# Mutating a nanobody against an archaeal cofactor biosynthesis domain protein

The target is an archaeal dinitrogenase iron-molybdenum cofactor biosynthesis domain-containing protein.

Target sequence: MKICVTAEEPQLSSLIAEEFGHAPYFIIYDSFTQKWDAVPNDAGPSTEGAGMVAAEQIARLEADVVLTGFIGPHGVKKLRSRNIKIIQDEEGTVEAAIKKYIKKHGNECVPAKTSTRTDFPE

Starting nanobody, numbered sequentially along the chain: QLQLVESGGGLVQAGGSLRLSCTASGSTNNMGWFRQGPGKEREFVAVIFRIIDTTYYVDSVKGRFTISRDNAKNTLYLQMNSLKSEDTAVYYCAANSADDPDKLYWGKGTRVTVSS

Here is the predicted structure of the unmutated complex.
Amino acid sequence: MKICVTAEEPQLSSLIAEEFGHAPYFIIYDSFTQKWDAVPNDAGPSTEGAGMVAAEQIARLEADVVLTGFIGPHGVKKLRSRNIKIIQDEEGTVEAAIKKYIKKHGNECVPAKTSTRTDFPE
Amino acid sequence: QLQLVESGGGLVQAGGSLRLSCTASGSTNNMGWFRQGPGKEREFVAVIFRIIDTTYYVDSVKGRFTISRDNAKNTLYLQMNSLKSEDTAVYYCAANSADDPDKLYWGKGTRVTVSS
């Protein structure tokens, strides 16, 4: 699954951004591949409707869940319309939030579809 | 191509303990255990994540099973304590290759039988 976290800087050690729409960066982490990347938020500090712009960008990143600080109602509505789960009021580092999510919701982070497949060598 | 070899399966009495090992032929990202009981579908047991250093277990084994890995030996372990007859299964090691992380590789399995 893909976990998106709002971040103050582009590292896993970065602090979570306190506000969703004006977060400087989005970190996208794939729990299956362990690949991750940081992208700057398209919404600038002065952007009106920044929550909507951020939510649209995160949907294009194909996130399954967003971990963030505060998120306003427009951002919530947009993310939910795309079936993106929201965990708000997160604090601390990006890495710590991802670890906490995995410990609590790890059934979503494991390859559930492959748990029913027969083994075939490639 | 990543190869995974499980070992440590066997016959054990209920309440007993067993330690499974899985050795990988190359670098891995996530490593974990699945199991398939008689007449059942394969189910998730436990996983250890490398980049985000943490573990996750299915509820039925929490507090009884411990997953660990030795990165120097490319080896995954499953310590199984307080074994129950319901734990009887073939246990499979699974991993993502660090070189091809989009693919999940499987071992051939090791049999665990828990007798009453």

All structures and outcomes here are predicted by computation, and none has been checked by experiment.

## Trial 1. Arg50His/Ile52Gln

Arg50His/Ile52Gln is predicted to be highly unfavorable for binding relative to the starting design, the first baseline. In the binder's CDR2 loop, the Arg50 backbone hydrogen-bonds to target Gln34, while Ile52 lies against target Tyr29 and the helical Glu95, Ile98, Lys99 and Ile102. The variant has no reliable pose. A polar amide may suit this largely nonpolar patch poorly, though neither mutation is tested alone.

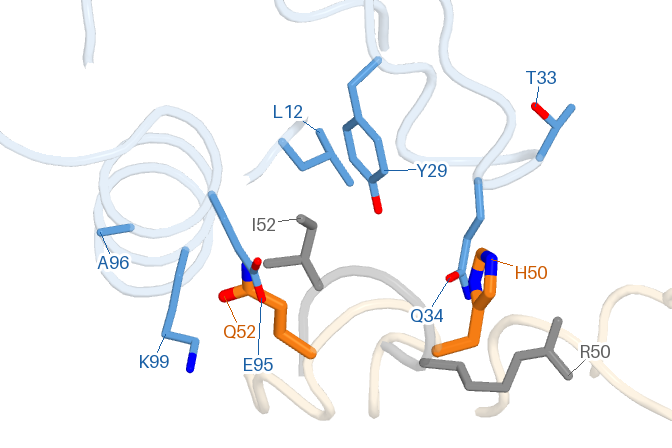
Arg50His/Ile52Gln laid onto the baseline pose near target Tyr29, Gln34 and Lys99, with old side chains gray, new ones orange and target residues blue. The close-ups each come from a single predicted structure, whose polar contacts are dashed; the description keeps to bonds found in a majority of the models.

## Trial 2. Arg50Leu/Thr54Glu

Arg50Leu/Thr54Glu makes predicted binding weaker. Leu50 loses the backbone hydrogen bond to target Gln34. Thr54 rests on target Lys99 and Ile102, whereas Glu54 only grazes them and Lys103, suggesting that a negative charge near these lysines is no substitute for packing.

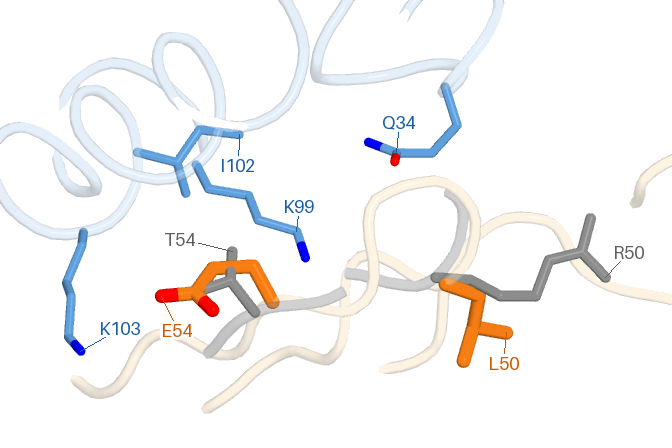
Arg50Leu/Thr54Glu beside target Gln34, Lys99, Ile102 and Lys103.

## Trial 3. Asn29Tyr/Asn30His

The effect of Asn29Tyr/Asn30His on binding is predicted to be strongly negative. These CDR1 asparagines hydrogen-bond to the target backbone, Asn29 at Thr33 and Asn30 at Ser31, and Asn30 also bonds to target Gln34. Two rings may fit poorly here, but no dependable pose emerges to confirm this.

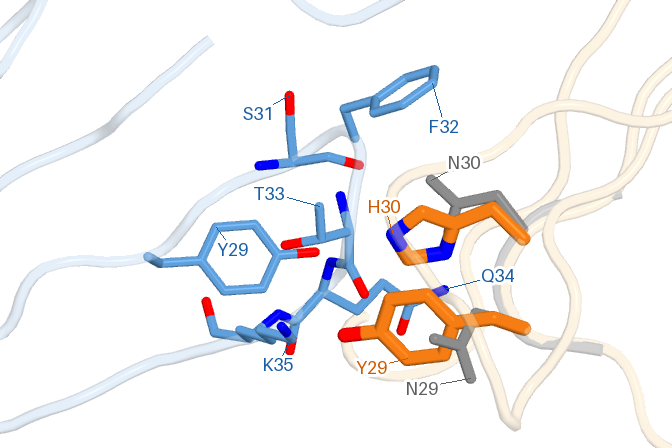
Asn29Tyr/Asn30His overlaid on the baseline pose near target Ser31, Thr33 and Gln34.

## Trial 4. Phe49Met/Asp53Tyr

Phe49Met/Asp53Tyr is computed to be very unfavorable for binding. In the baseline CDR2, the Phe49 ring bridges target Ser31 and Ile102, and the Asp53 backbone hydrogen-bonds to target Lys99. The variant cannot be placed with confidence; either the lost ring or the added bulk could be responsible.

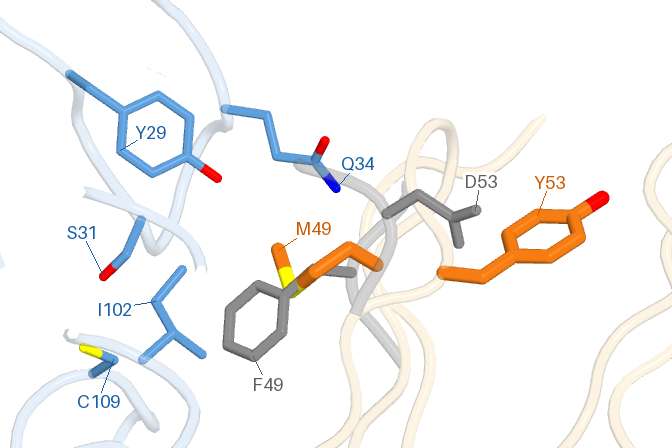
Phe49Met/Asp53Tyr overlaid on the baseline pose near target Ser31, Gln34 and Ile102.

## Trial 5. Asn30Leu/Leu104Trp

Asn30Leu/Leu104Trp makes modelled binding little different, and the baseline stands. Leu30 trades hydrogen bonds with target Ser31 and Gln34 for packing against Phe32. In CDR3, Trp104 meets target Phe32 and Pro111 just as leucine does. Gains and losses may roughly cancel.

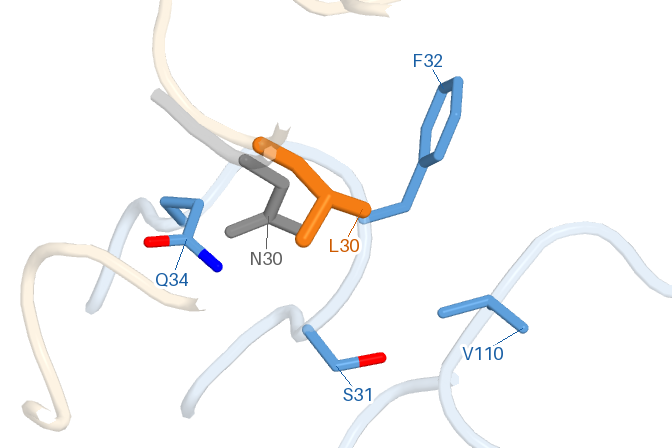
Asn30Leu beside target Ser31, Phe32 and Gln34.

## Trial 6. Asn30Asp/Thr54Glu

The predicted effect of Asn30Asp/Thr54Glu on binding is severely negative, leaving no trustworthy pose. Unlike asparagine, an aspartate side chain cannot donate a hydrogen bond to the backbone of target Ser31. That may compound the poor helix packing seen with Glu54 in trial 2.

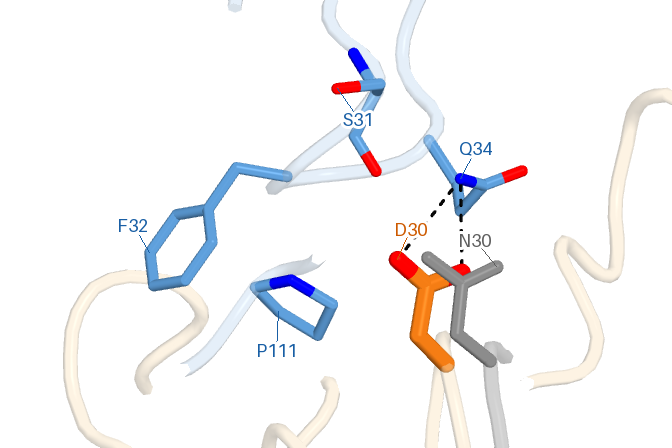
Asn30Asp among target Ser31, Phe32, Gln34 and Pro111.

## Trial 7. Tyr56Arg

Tyr56Arg is expected to be highly unfavorable for binding. Tyr56, at the end of CDR2, lies across target Gly106, Asn107 and Val110 and hydrogen-bonds to the Asn107 backbone. This mutation alone leaves the pose unresolved, perhaps because a flexible cation replaces a flat ring beside a lysine-rich helix.

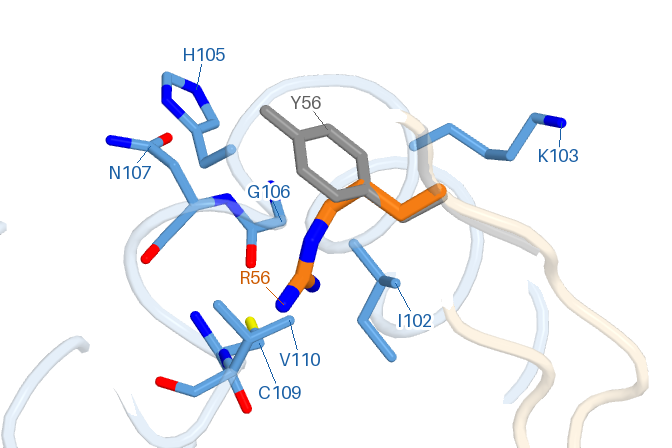
Tyr56Arg overlaid on the baseline pose near target Gly106, Asn107 and Val110.

## Trial 8. Asn30Asp/Lys103Gln

Asn30Asp/Lys103Gln makes predicted binding much weaker, with no reliable placement. The binder's Lys103, in CDR3, only brushes target Phe32, whereas Asn30 bonds to target Ser31 and Gln34. Suspicion again falls on aspartate, although its effect is not isolated.

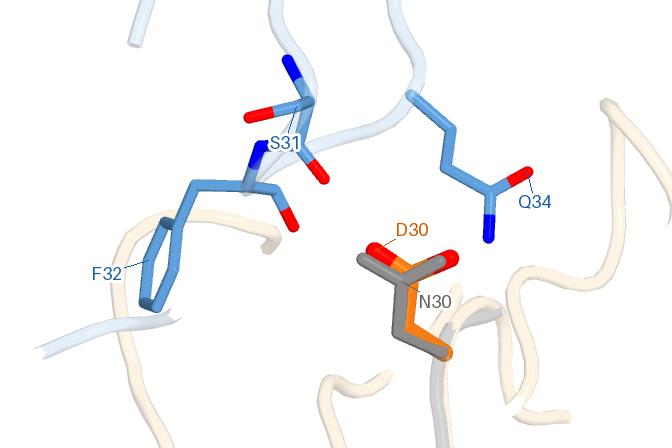
Asn30Asp overlaid on the baseline pose near target Ser31, Phe32 and Gln34.

## Trial 9. Ile51Phe/Lys103Tyr

The effect of Ile51Phe/Lys103Tyr on modelled binding is strongly negative. Binder Ile51 fits against the target's strand residues Tyr29 and Gln34, and its backbone bonds to the latter. Phenylalanine may crowd this site, but the pose is uncertain, and tyrosine at the peripheral position 103 could contribute.

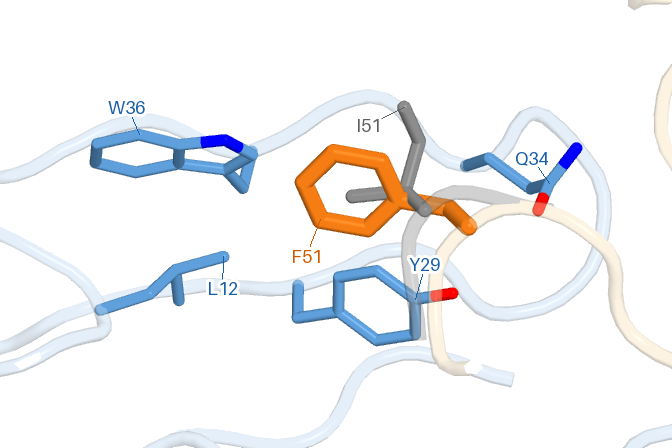
Ile51Phe among target Leu12, Tyr29, Gln34 and Trp36.

## Trial 10. Arg50Phe/Lys103Thr

Arg50Phe/Lys103Thr is predicted to be favorable for binding, and both mutations enter the baseline. The new residues' contacts explain little: Phe50 skims target Gln34 without the former backbone bond, and Thr103 has no steady partner. Elsewhere, binder Phe49 gains target Gln34 and binder Trp106 gains target Phe120, although Asn30 loses its original hydrogen bonds. Removing two positive charges may help against this lysine-rich site.

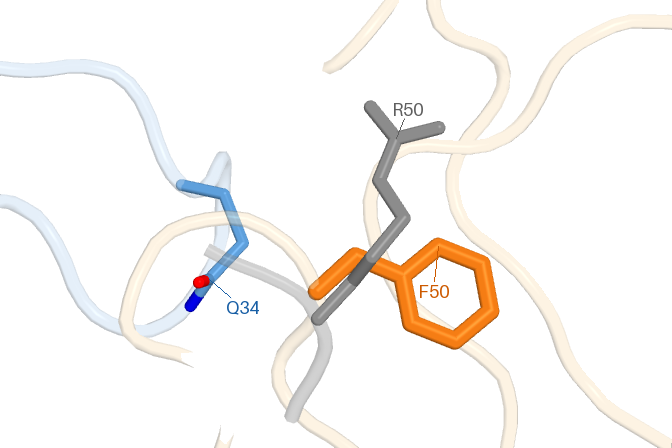
Arg50Phe beside target Gln34.

## Trial 11. Ile52His/Tyr56Leu

Ile52His/Tyr56Leu makes computed binding far weaker than the new baseline's, and no convincing pose remains. Histidine brings polarity where Ile52 meets target Tyr29, Glu95 and Ile98. Leucine lacks the ring and hydroxyl of Tyr56, which covers target Gly106 and bonds to Asn107. Either change could be costly.

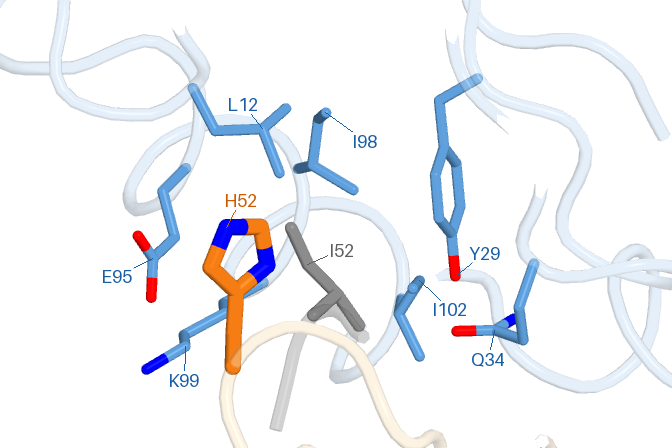
Ile52His overlaid on the baseline pose near target Tyr29, Glu95 and Ile98.

## Trial 12. Asn29Leu/Asn30Gln

The effect of Asn29Leu/Asn30Gln on binding is predicted to be positive, and the pair is carried forward. The pose shifts. Leu29 rests against target Thr33, where asparagine makes a hydrogen bond, and uses its own backbone to bond to target Gln34. Gln30 bonds to the target backbone at Ser31, whereas the outgoing Asn30 bonds at Phe32. The gain may reflect this reseating as much as either side chain.

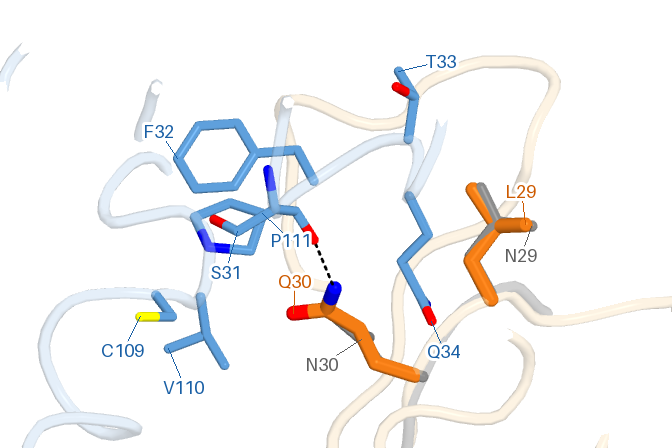
Asn29Leu/Asn30Gln near target Ser31 to Gln34, with the old binder laid onto the new pose.

## Trial 13. Thr54Val

Thr54Val is computed to be favorable for binding and joins the baseline. Valine keeps threonine's branched shape but replaces its hydroxyl with a methyl. It retains target Lys99 and Ile102 and adds Lys103, while binder Phe49 gains target Gly106. This helix face apparently rewards nonpolar contact with isoleucine and the hydrocarbon stems of the lysines, consistent with the poorer results for both Glu54 variants.

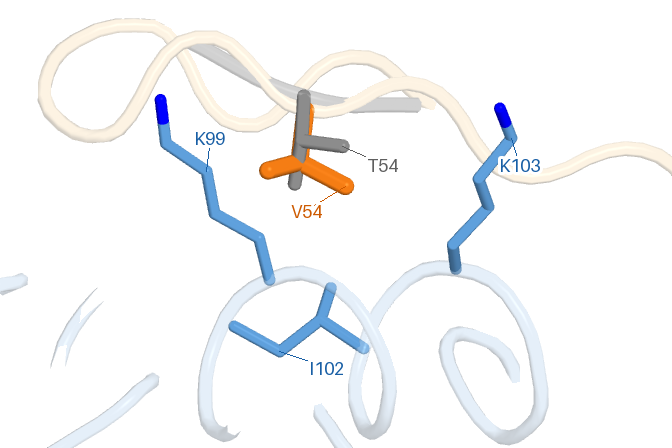
Thr54Val beside target Lys99, Ile102 and Lys103.

## Trial 14. Pro101Leu

Pro101Leu makes predicted binding much weaker. Pro101 in CDR3 touches target Phe32 and Thr33; leucine keeps only Thr33, and binder Leu104 loses target Pro111. The penalty seems large for these losses, so proline's rigidity may also help shape the loop.

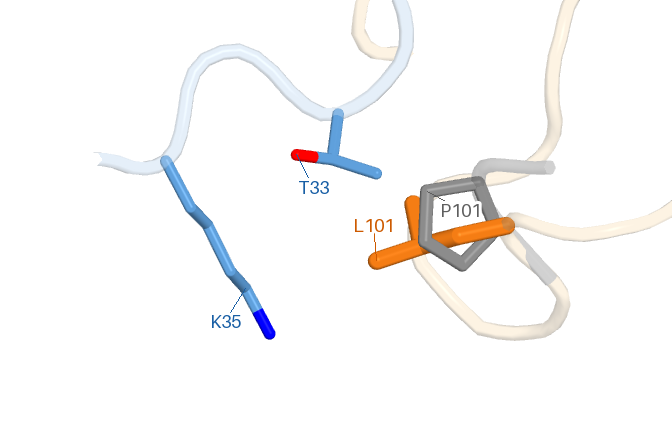
Pro101Leu near target Thr33 and Lys35, with the old binder laid onto the new pose.

## Trial 15. Gln30Asn/Thr103Ile

The modelled effect of Gln30Asn/Thr103Ile on binding is strongly negative. In the current baseline, Gln30 bonds to the backbones of target Ser31 and Phe32 and reaches Val110. The shorter asparagine keeps Phe32 and bonds to Gln34, but loses the other two. Thr103 now lies against target Thr114 and Ser115, contacts that isoleucine gives up. Both mutations may contribute.

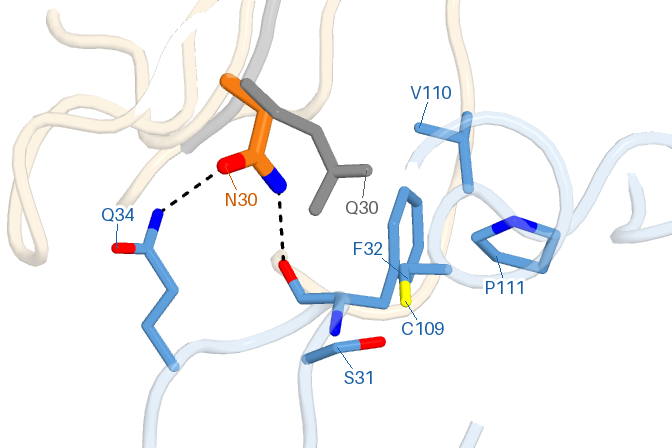
Gln30Asn among target Ser31, Phe32, Gln34 and Val110.

## Trial 16. Asp102Asn

Asp102Asn is predicted to be roughly neutral for binding and is not retained. Either residue at this CDR3 position makes only glancing contact with target Phe32, Pro111 and Lys113, so the charge appears to matter little.

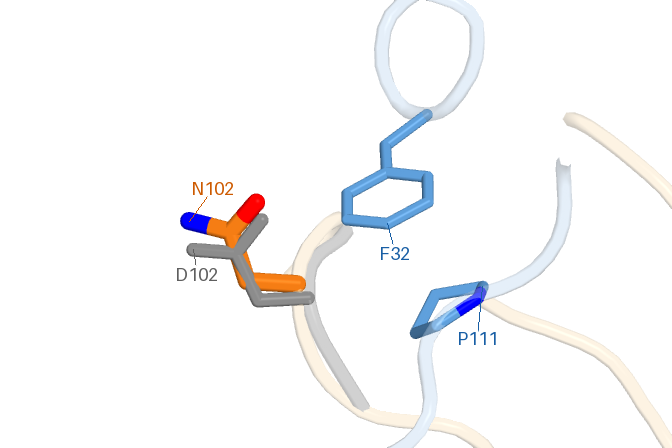
Asp102Asn beside target Phe32 and Pro111.

## Trial 17. Tyr56Lys/Tyr105Arg

Tyr56Lys/Tyr105Arg makes expected binding far weaker, without a dependable pose. Binder Tyr56 now spans target Lys104 to Asn107 and hydrogen-bonds to the latter, while Tyr105 in CDR3 touches target Ser115. Exchanging rings for cations echoes trial 7, although the two effects cannot be separated.

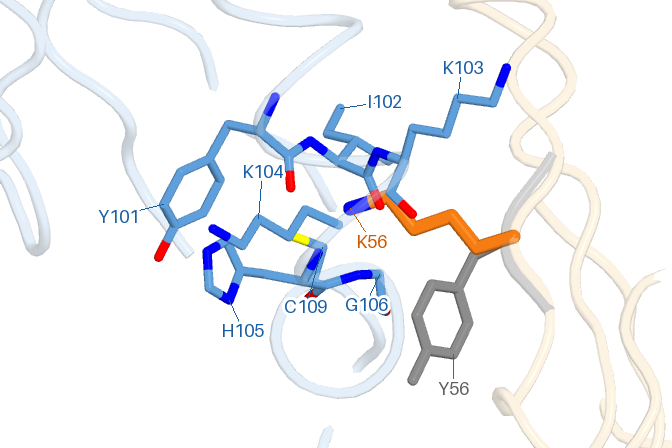
Tyr56Lys overlaid on the baseline pose near target Lys104, His105 and Gly106.

## Trial 18. Gln30Tyr

The effect of Gln30Tyr on predicted binding is negative. Tyrosine leans on target Gln34, giving up glutamine's bonds to the Ser31 and Phe32 backbones and its contact with Val110. The pose shifts, and binder Leu29 loses its backbone bond to target Gln34. New hydrogen bonds from binder Tyr56 and Asn96 apparently do not compensate.

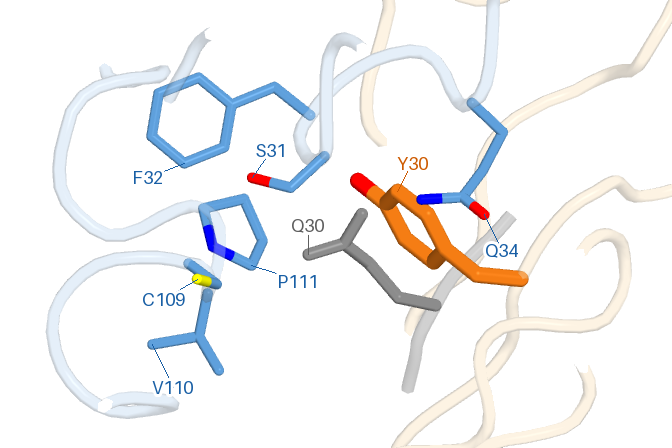
Gln30Tyr among target Ser31, Phe32, Gln34 and Val110.

## What the target wants from a binder

The best design comes from trial 13 and carries Asn29Leu/Asn30Gln/Arg50Phe/Thr54Val/Lys103Thr. Its interface is confidently modelled, and its predicted binding is far better than the starting design's.

Final sequence: QLQLVESGGGLVQAGGSLRLSCTASGSTLQMGWFRQGPGKEREFVAVIFFIIDVTYYVDSVKGRFTISRDNAKNTLYLQMNSLKSEDTAVYYCAANSADDPDTLYWGKGTRVTVSS

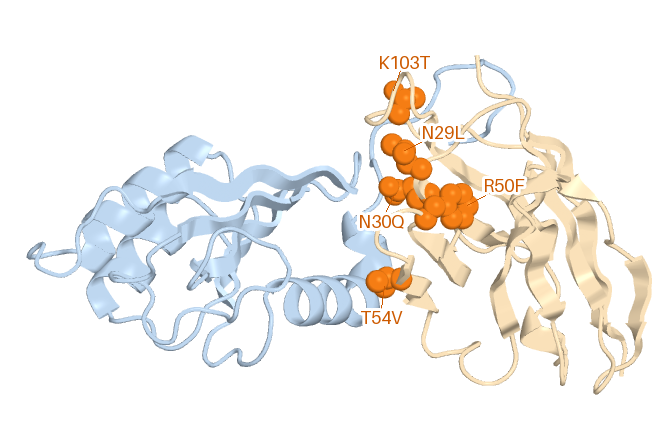
The final complex, with the target pale blue, the binder pale orange and side chains that differ from the start as orange spheres.

The predictions favor a largely nonpolar CDR2 spanning the target's strand and helix. Binder Phe49, Ile52 and Val54 surround target Ile102, while the backbone of binder residues 50 to 52 hydrogen-bonds to target Gln34. Single mutations support a small branched hydrocarbon at 54 and tyrosine at 56, whose ring covers the helix around target Gly106.

In CDR1, they favor Leu29 paired with Gln30, an amide long enough to bond to the backbone of both target Ser31 and Phe32. In CDR3, they favor proline at 101 against target Phe32 and Thr33. Binder residues 103 to 106 engage the target loop between Pro111 and Phe120, partly through backbone pairing, and position 102 accepts either acid or amide.

The predictions argue against arginine at 56, leucine at 101 and tyrosine at 30. With less certainty, because the evidence comes from paired mutations, they also discourage acids at 30 or 54, polar residues at 52, a bulky ring at 51 and loss of the ring at 49.